The target is a mitochondrial import inner membrane translocase subunit from Agaricomycetes incertae sedis, possibly a single domain of it: MDKFDEGTKKELGDFLEQEQAKARLQSSVHQYTDMCWTKCITGSVSTRFSRGEESCLVNCVDRFLDASLFIVNKLQSQRDASQ

The starting design is a 94-residue minibinder: SSAEEVFNKLRSDSEFREKLEKALKGDSEAFEEAVKMFAEQVGMTLEELLELLENVDPDDEESLEIVEMFPAFQAMYIKENIKHKYEEAKEENQ

Modelled complex:
């Protein structure tokens, strides 16, 4: 195979873009997991989460949700402002 | 409230939880299946959801609603991933 036709090149490009999108989604979740862990698990691990660790983790995840919703609301505001 | 309904339905689904657990161990096929299950709950194929998440159209209210719901799905995955890491660390201390 010295070269691919244009149809095959397009199919390969579309496949790679989908694989990259899936990888980005998985990567973002792991990045947030590491961030919350590093922030909240500052000592050695015991038999269960302490109350402080549990509250920190809940708040860290809630901030992720708040930031994501803020971005969506910002996009909606830009649309409404164009009226 | 729609995001809460989708989140709670997936959270209670044993098949979804199994796929999520495998994805946390690096199984990318299980991760793909978990995202596909979310897509089905909002009436999309996996390919349609991926396209939507990469190309958000602020003029499309249905698209924005779905984009708003996806962070709840990700938050669930993050929470399970932290729980899994904690159990692994606990075993090392035993």

The site runs along the target's helices, from Q18 to W37 and from L57 to R79, and takes in the loop residues between I41 and F49. The binder meets it with helices 3, 4 and 5 and the loop before helix 5. All structures and binding outcomes here are computed predictions, not measurements. Substitutions are always in the binder, and each variant is built on and compared with the current lead, the best design so far.

The N81Q substitution is predicted to help binding. On helix 5, the original asparagine hydrogen bonds to target H30 and T33. Glutamine carries the same amide on a longer arm and keeps only the T33 bond, while binder F31 gains contact with target V29, and binder L50 with target Q18. The benefit may therefore lie in how the whole interface settles. N81Q is carried forward.

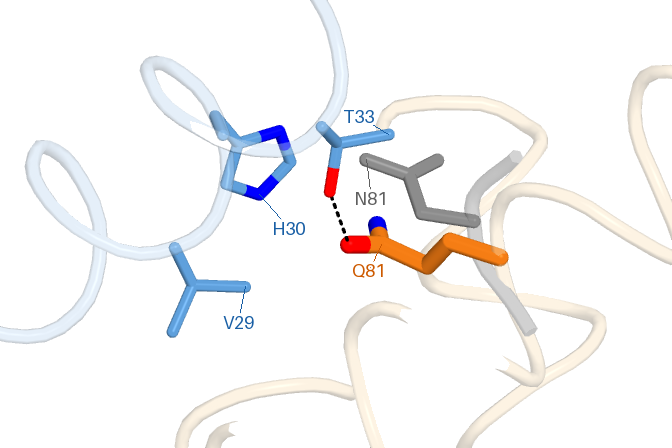
N81Q is shown with the old side chain in gray, the new one in orange, and target V29, H30 and T33 in blue. In every panel, a dashed line is a polar contact in that particular model; the text goes by what most predictions agree on, which may be fewer bonds.

Set against the current lead, D59Y+E61N has far inferior predicted binding. Binder loop residue D59 only grazes target R79, but E61, on helix 5, forms a salt bridge with it. The variant cannot be placed reliably on the target. Removing both negative charges beside an arginine is a plausible cause, though neither substitution is tested alone.

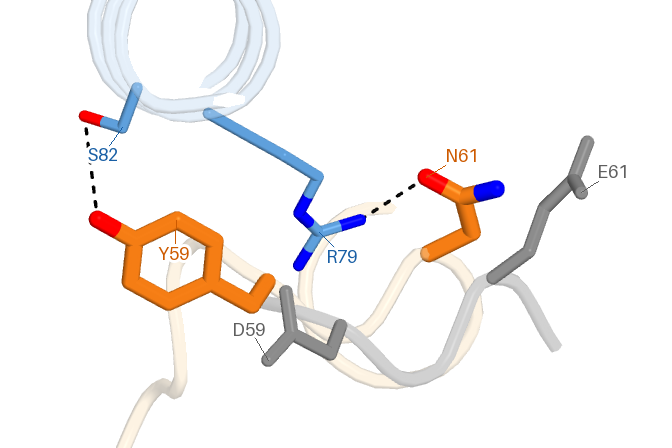
D59Y+E61N is shown with target R79 and S82.

E47Q+A75V is probably a much worse binder, according to the prediction. E47, on helix 4, rests against target Q18, while A75, on helix 5, lies at the edge of target V61 and F64. No dependable bound structure emerges, so either the lost charge or the extra bulk of valine, a branched residue less suited to helices, could be responsible.

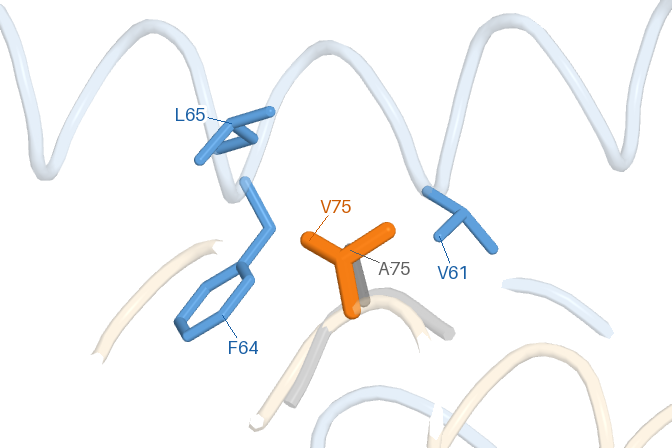
A75V is shown with target V61, F64 and L65.

With Q74F+A75I+A89I, the binder is expected to hold the target far less avidly. In the current lead, Q74 lies against target V29 and F64, and A89 against target W37 and V45. All three helix 5 positions become larger and more hydrophobic, and the binding geometry becomes uncertain. Even a nonpolar surface may lack room for added bulk.

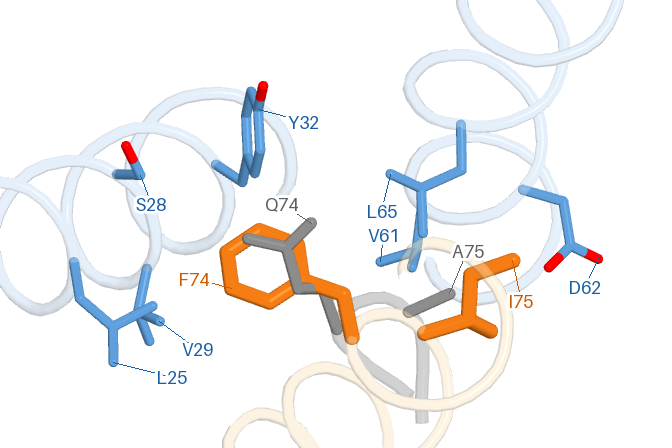
Q74F and A75I are shown with target residues including V29, Y32, V61 and L65.

Predicted binding goes down sharply with L46K. This helix 4 leucine only brushes target K22, so lost contact hardly explains why the variant has no clear placement. Lysine may be repelled by that target lysine, or the leucine may be needed to support the binder's own fold.

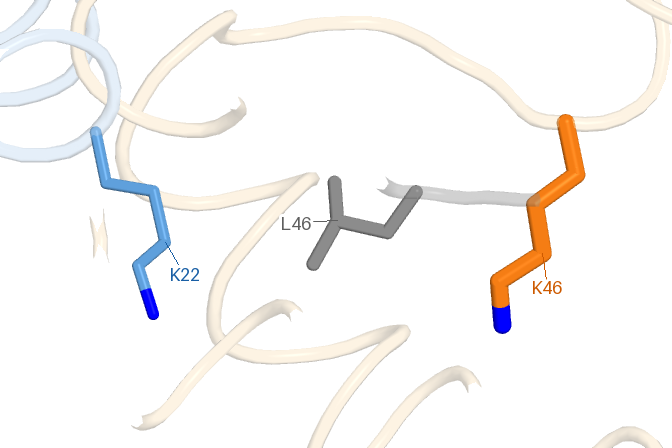
L46K is overlaid on the earlier design's pose beside target K22.

The A75G substitution badly hurts modelled binding. Alanine makes only glancing contact with target V61 and F64, yet glycine leaves the complex poorly defined. Its flexibility may destabilize helix 5. Since the variants containing valine or isoleucine here also fare badly, a small, helix-favoring residue seems the best fit.

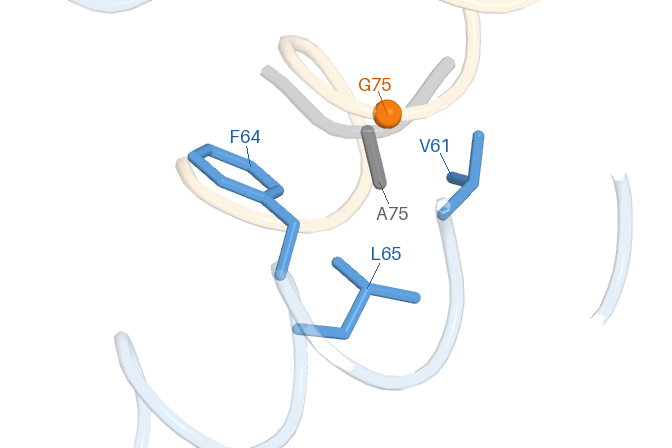
A75G is shown with target V61, F64 and L65.

Compared with the current lead, L50F+K85L is computed to bind far more weakly. L50, on helix 4, nestles against target Q18, A21 and K22. K85, on helix 5, pairs with target D34 and leans on target W37. Phenylalanine might crowd the first patch, and leucine cannot form the salt bridge, but there is no trustworthy structure against which to check either idea.

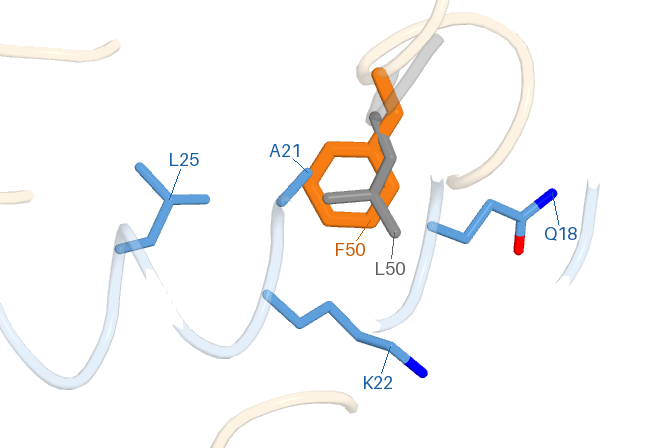
L50F is shown with target Q18, A21, K22 and L25.

The prediction marks P58D+Q74L+I78N as probably a much poorer binder. Loop residue P58 skims target L75 and R79, while Q74 and I78 share target V29 and F64, with I78 also reaching target Y32. The new contacts cannot be assigned. Burying a polar asparagine in this hydrophobic patch is a likely cost, although the other substitutions may contribute.

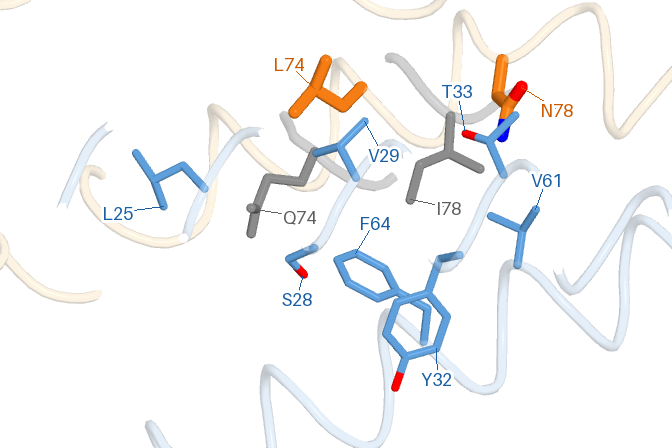
I78N and Q74L are overlaid on the earlier design's pose near target V29, Y32 and F64.

With L50V+E68R+Y86D, the binder is predicted to grip much less tightly. Y86, on helix 5, normally fits among target W37, I41, V45, R48 and F49 and hydrogen bonds to the target backbone at S46 and R48. A short, charged aspartate is unlikely to do that work. The variant also shortens L50 and reverses the charge of E68, which meets target L69 and V72. Its position on the target is unresolved.

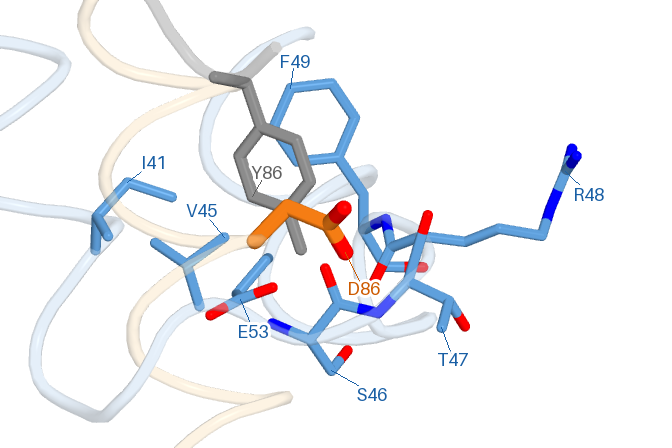
Y86D is overlaid on the earlier design's pose near target I41, V45, S46, R48 and F49.

With F70L, computed binding goes down. Both side chains reach from helix 5 to target L25, so the contacts alone do not explain the decline. The broader aromatic ring may simply fill the space better.

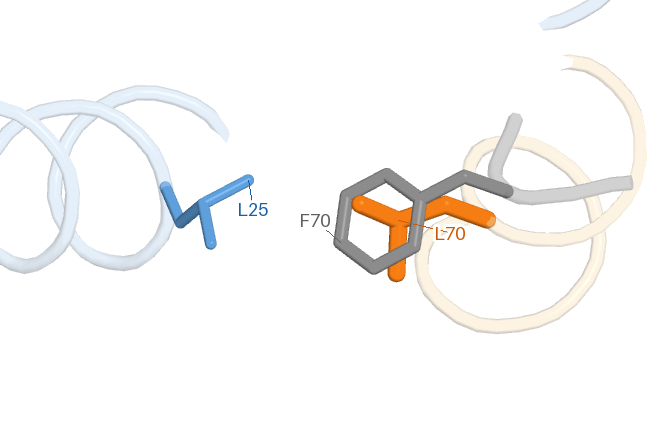
F70L is shown with target L25.

The S28Y+L53F+I78T combination is predicted to hurt binding severely. Binder S28, on helix 3, grazes target Q26, and L53, on helix 4, sits against target L25. Both grow into aromatics while position 78 becomes smaller and more polar, and no convincing bound arrangement results. This fits a need for a hydrophobic residue at 78 without proving it.

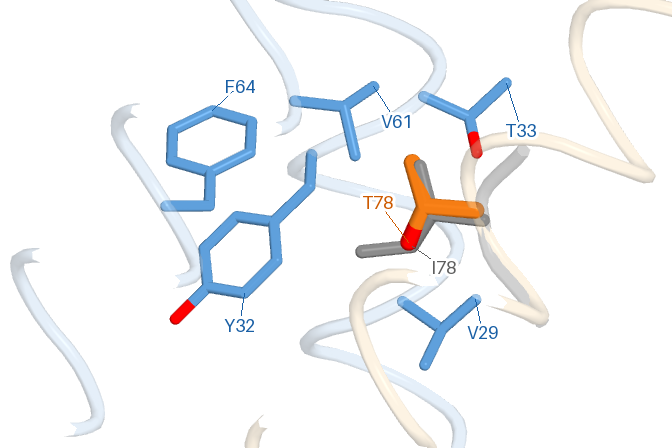
I78T is shown with target V29, Y32, T33, V61 and F64.

Set beside the current lead, E51N+P71A has superior predicted binding. On helix 4, E51 brushes target Q18, whereas N51 makes no persistent contact. P71 rests on target S68, whereas A71 lightly touches target F64, L65 and S68. These contacts offer little explanation. Removing a proline may make helix 5 more regular, but the two effects are not separated. Both substitutions are kept.

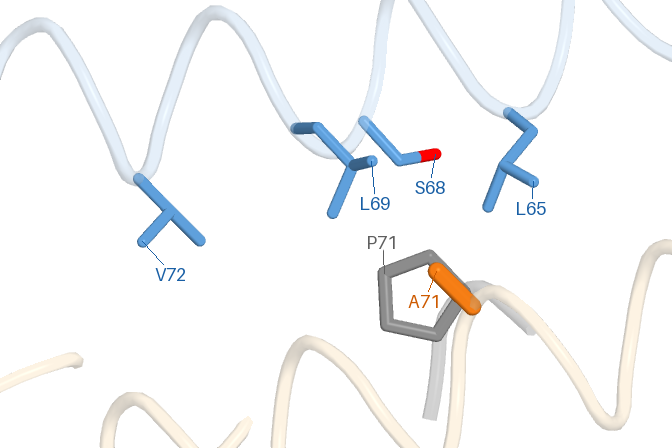
P71A is shown with target L65, S68, L69 and V72.

E47S+P58Y+Y86V is modelled as probably a far weaker binder. Valine retains only target F49 from the tyrosine's contacts and loses the backbone hydrogen bonds. S47 leaves target Q18, and Y58 lacks the backbone hydrogen bond that P58 makes to target R79. New contacts, including a salt bridge from binder K90 to target E54, apparently do not compensate.

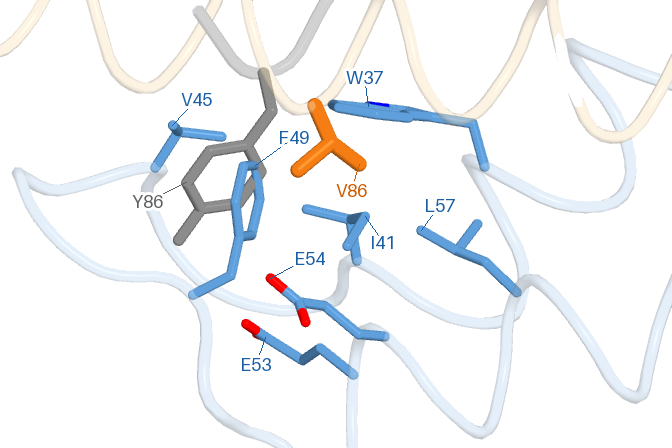
Y86V is shown with target residues including W37, I41, V45 and F49.

With F31D+V35T+A89K, the prediction is for much less avid binding. On helix 3, F31 and V35 both cover target L25. D31 keeps target Q26 and gains a hydrogen bond to target H30, but neither it nor T35 reaches that leucine. K89 still meets target W37 and V45, so the lost hydrophobic cover looks the likelier cause.

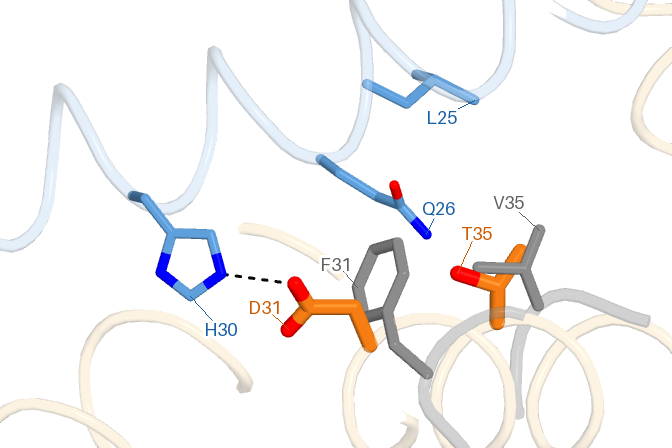
F31D and V35T are shown with target L25, Q26 and H30.

Predicted binding goes up with Y77L. Leucine preserves this helix 5 position's contact with target V29, and its aliphatic shape may suit valine better. Elsewhere, binder S28 gains a hydrogen bond to target Q26, binder Y86 gains one to the backbone of target F49, and binder I82 meets target T33. Binder Q81 loses its hydrogen bonding and Q74 leaves target V29, suggesting a favorable trade overall. Y77L joins the current lead.

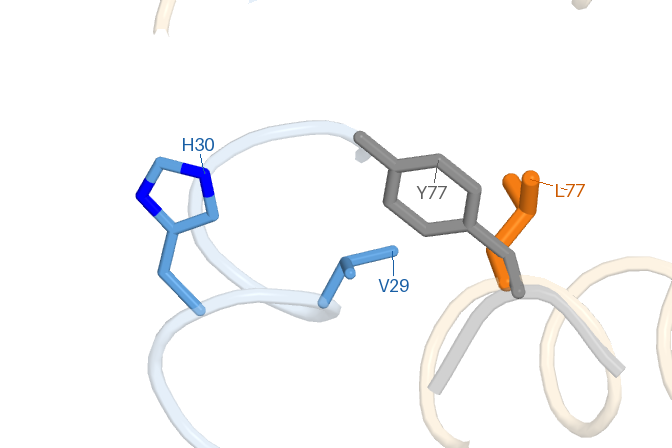
Y77L is shown with target V29 and H30.

The L77Q substitution hurts computed binding. Glutamine still touches target V29, but a polar amide is presumably a poorer partner for it. Binder F31 also loses target V29 and binder K90 loses target V45, while Q81 regains a hydrogen bond to target H30. Leucine stays.

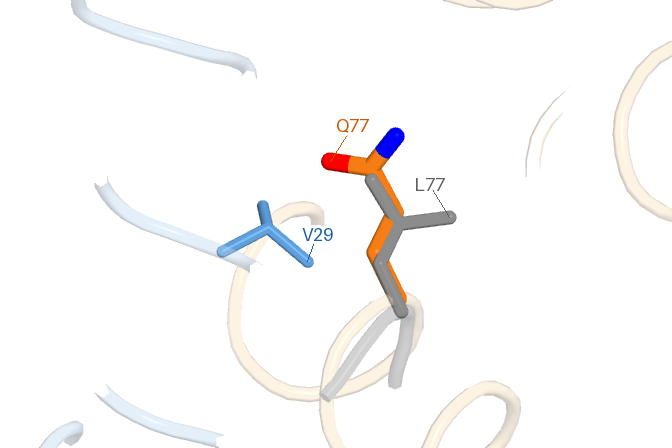
L77Q is shown with target V29.

Against the current lead, L53K+Q81M+Y86I has inferior modelled binding. Methionine extends its contact from target T33 to V29 and H30, but K53 nearly leaves target L25. I86 keeps target W37 and F49 while giving up the rest of the loop, hydrogen bonds included. The losses seem to outweigh the gains, and the value of Q81M alone remains unknown.

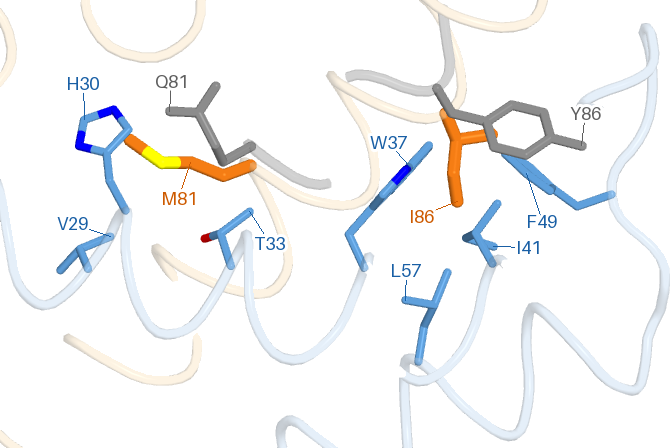
Y86I and Q81M are shown with target residues including H30, T33, W37 and F49.

A3P+E32F+A72Y is probably a better binder, by prediction. On helix 3, F32 gives up the glutamate's salt bridge to target K22 but lies along both K22 and Q26. On helix 5, A72 scarcely reaches target L65, whereas Y72 covers L65 and L69. Position 3, on helix 1, has no lasting target contact either way. Binder Q74 gains a hydrogen bond to target S28, while binder L64 and E68 lose target V72. The added aromatic packing plausibly helps, though no substitution is isolated. All three are kept.

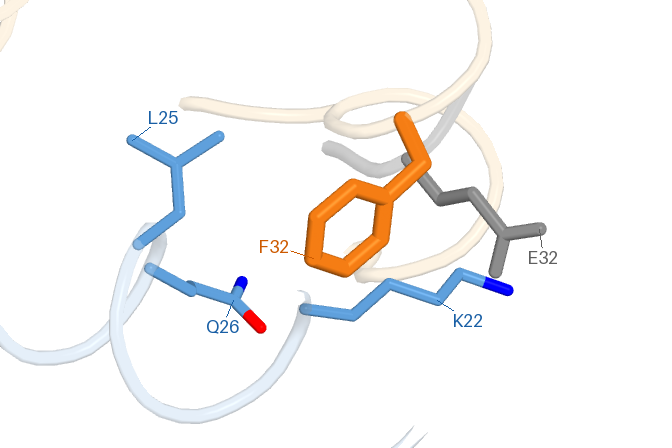
E32F is shown with target K22, L25 and Q26.

The best design overall carries A3P+E32F+E51N+P71A+A72Y+Y77L+N81Q, has a confidently modelled interface, and is predicted to bind far better than the start: SSPEEVFNKLRSDSEFREKLEKALKGDSEAFFEAVKMFAEQVGMTLEELLNLLENVDPDDEESLEIVEMFAYFQAMLIKEQIKHKYEEAKEENQ

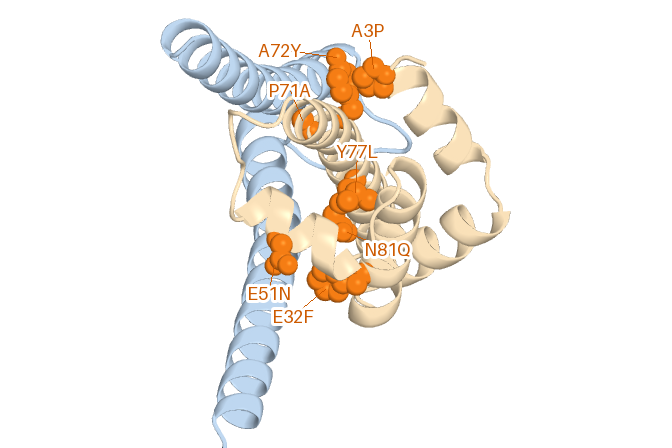
The final complex is shown with the target in pale blue, the binder in pale orange, and side chains that differ from the start as orange spheres.

For this target, the predictions favor a binder whose long helix 5 presents well-fitted nonpolar side chains. They point to tyrosine at 86, for both packing and hydrogen bonds to the target's loop backbone, and isoleucine at 78 against target V29 and Y32, although both are tested only in combinations. Single substitutions support leucine at 46 and 77, phenylalanine at 70, alanine at 75 and glutamine at 81.

With less certainty, they favor aromatics at binder positions 32 and 72, alanine at 71, leucine at 50, an acidic residue near target R79, and hydrophobic cover of target L25 by binder F31, V35 and L53. They argue against glycine or branched bulk at 75, lysine at 46, smaller residues at 86, and polar groups on the target's hydrophobic patches, even when these bring a new hydrogen bond.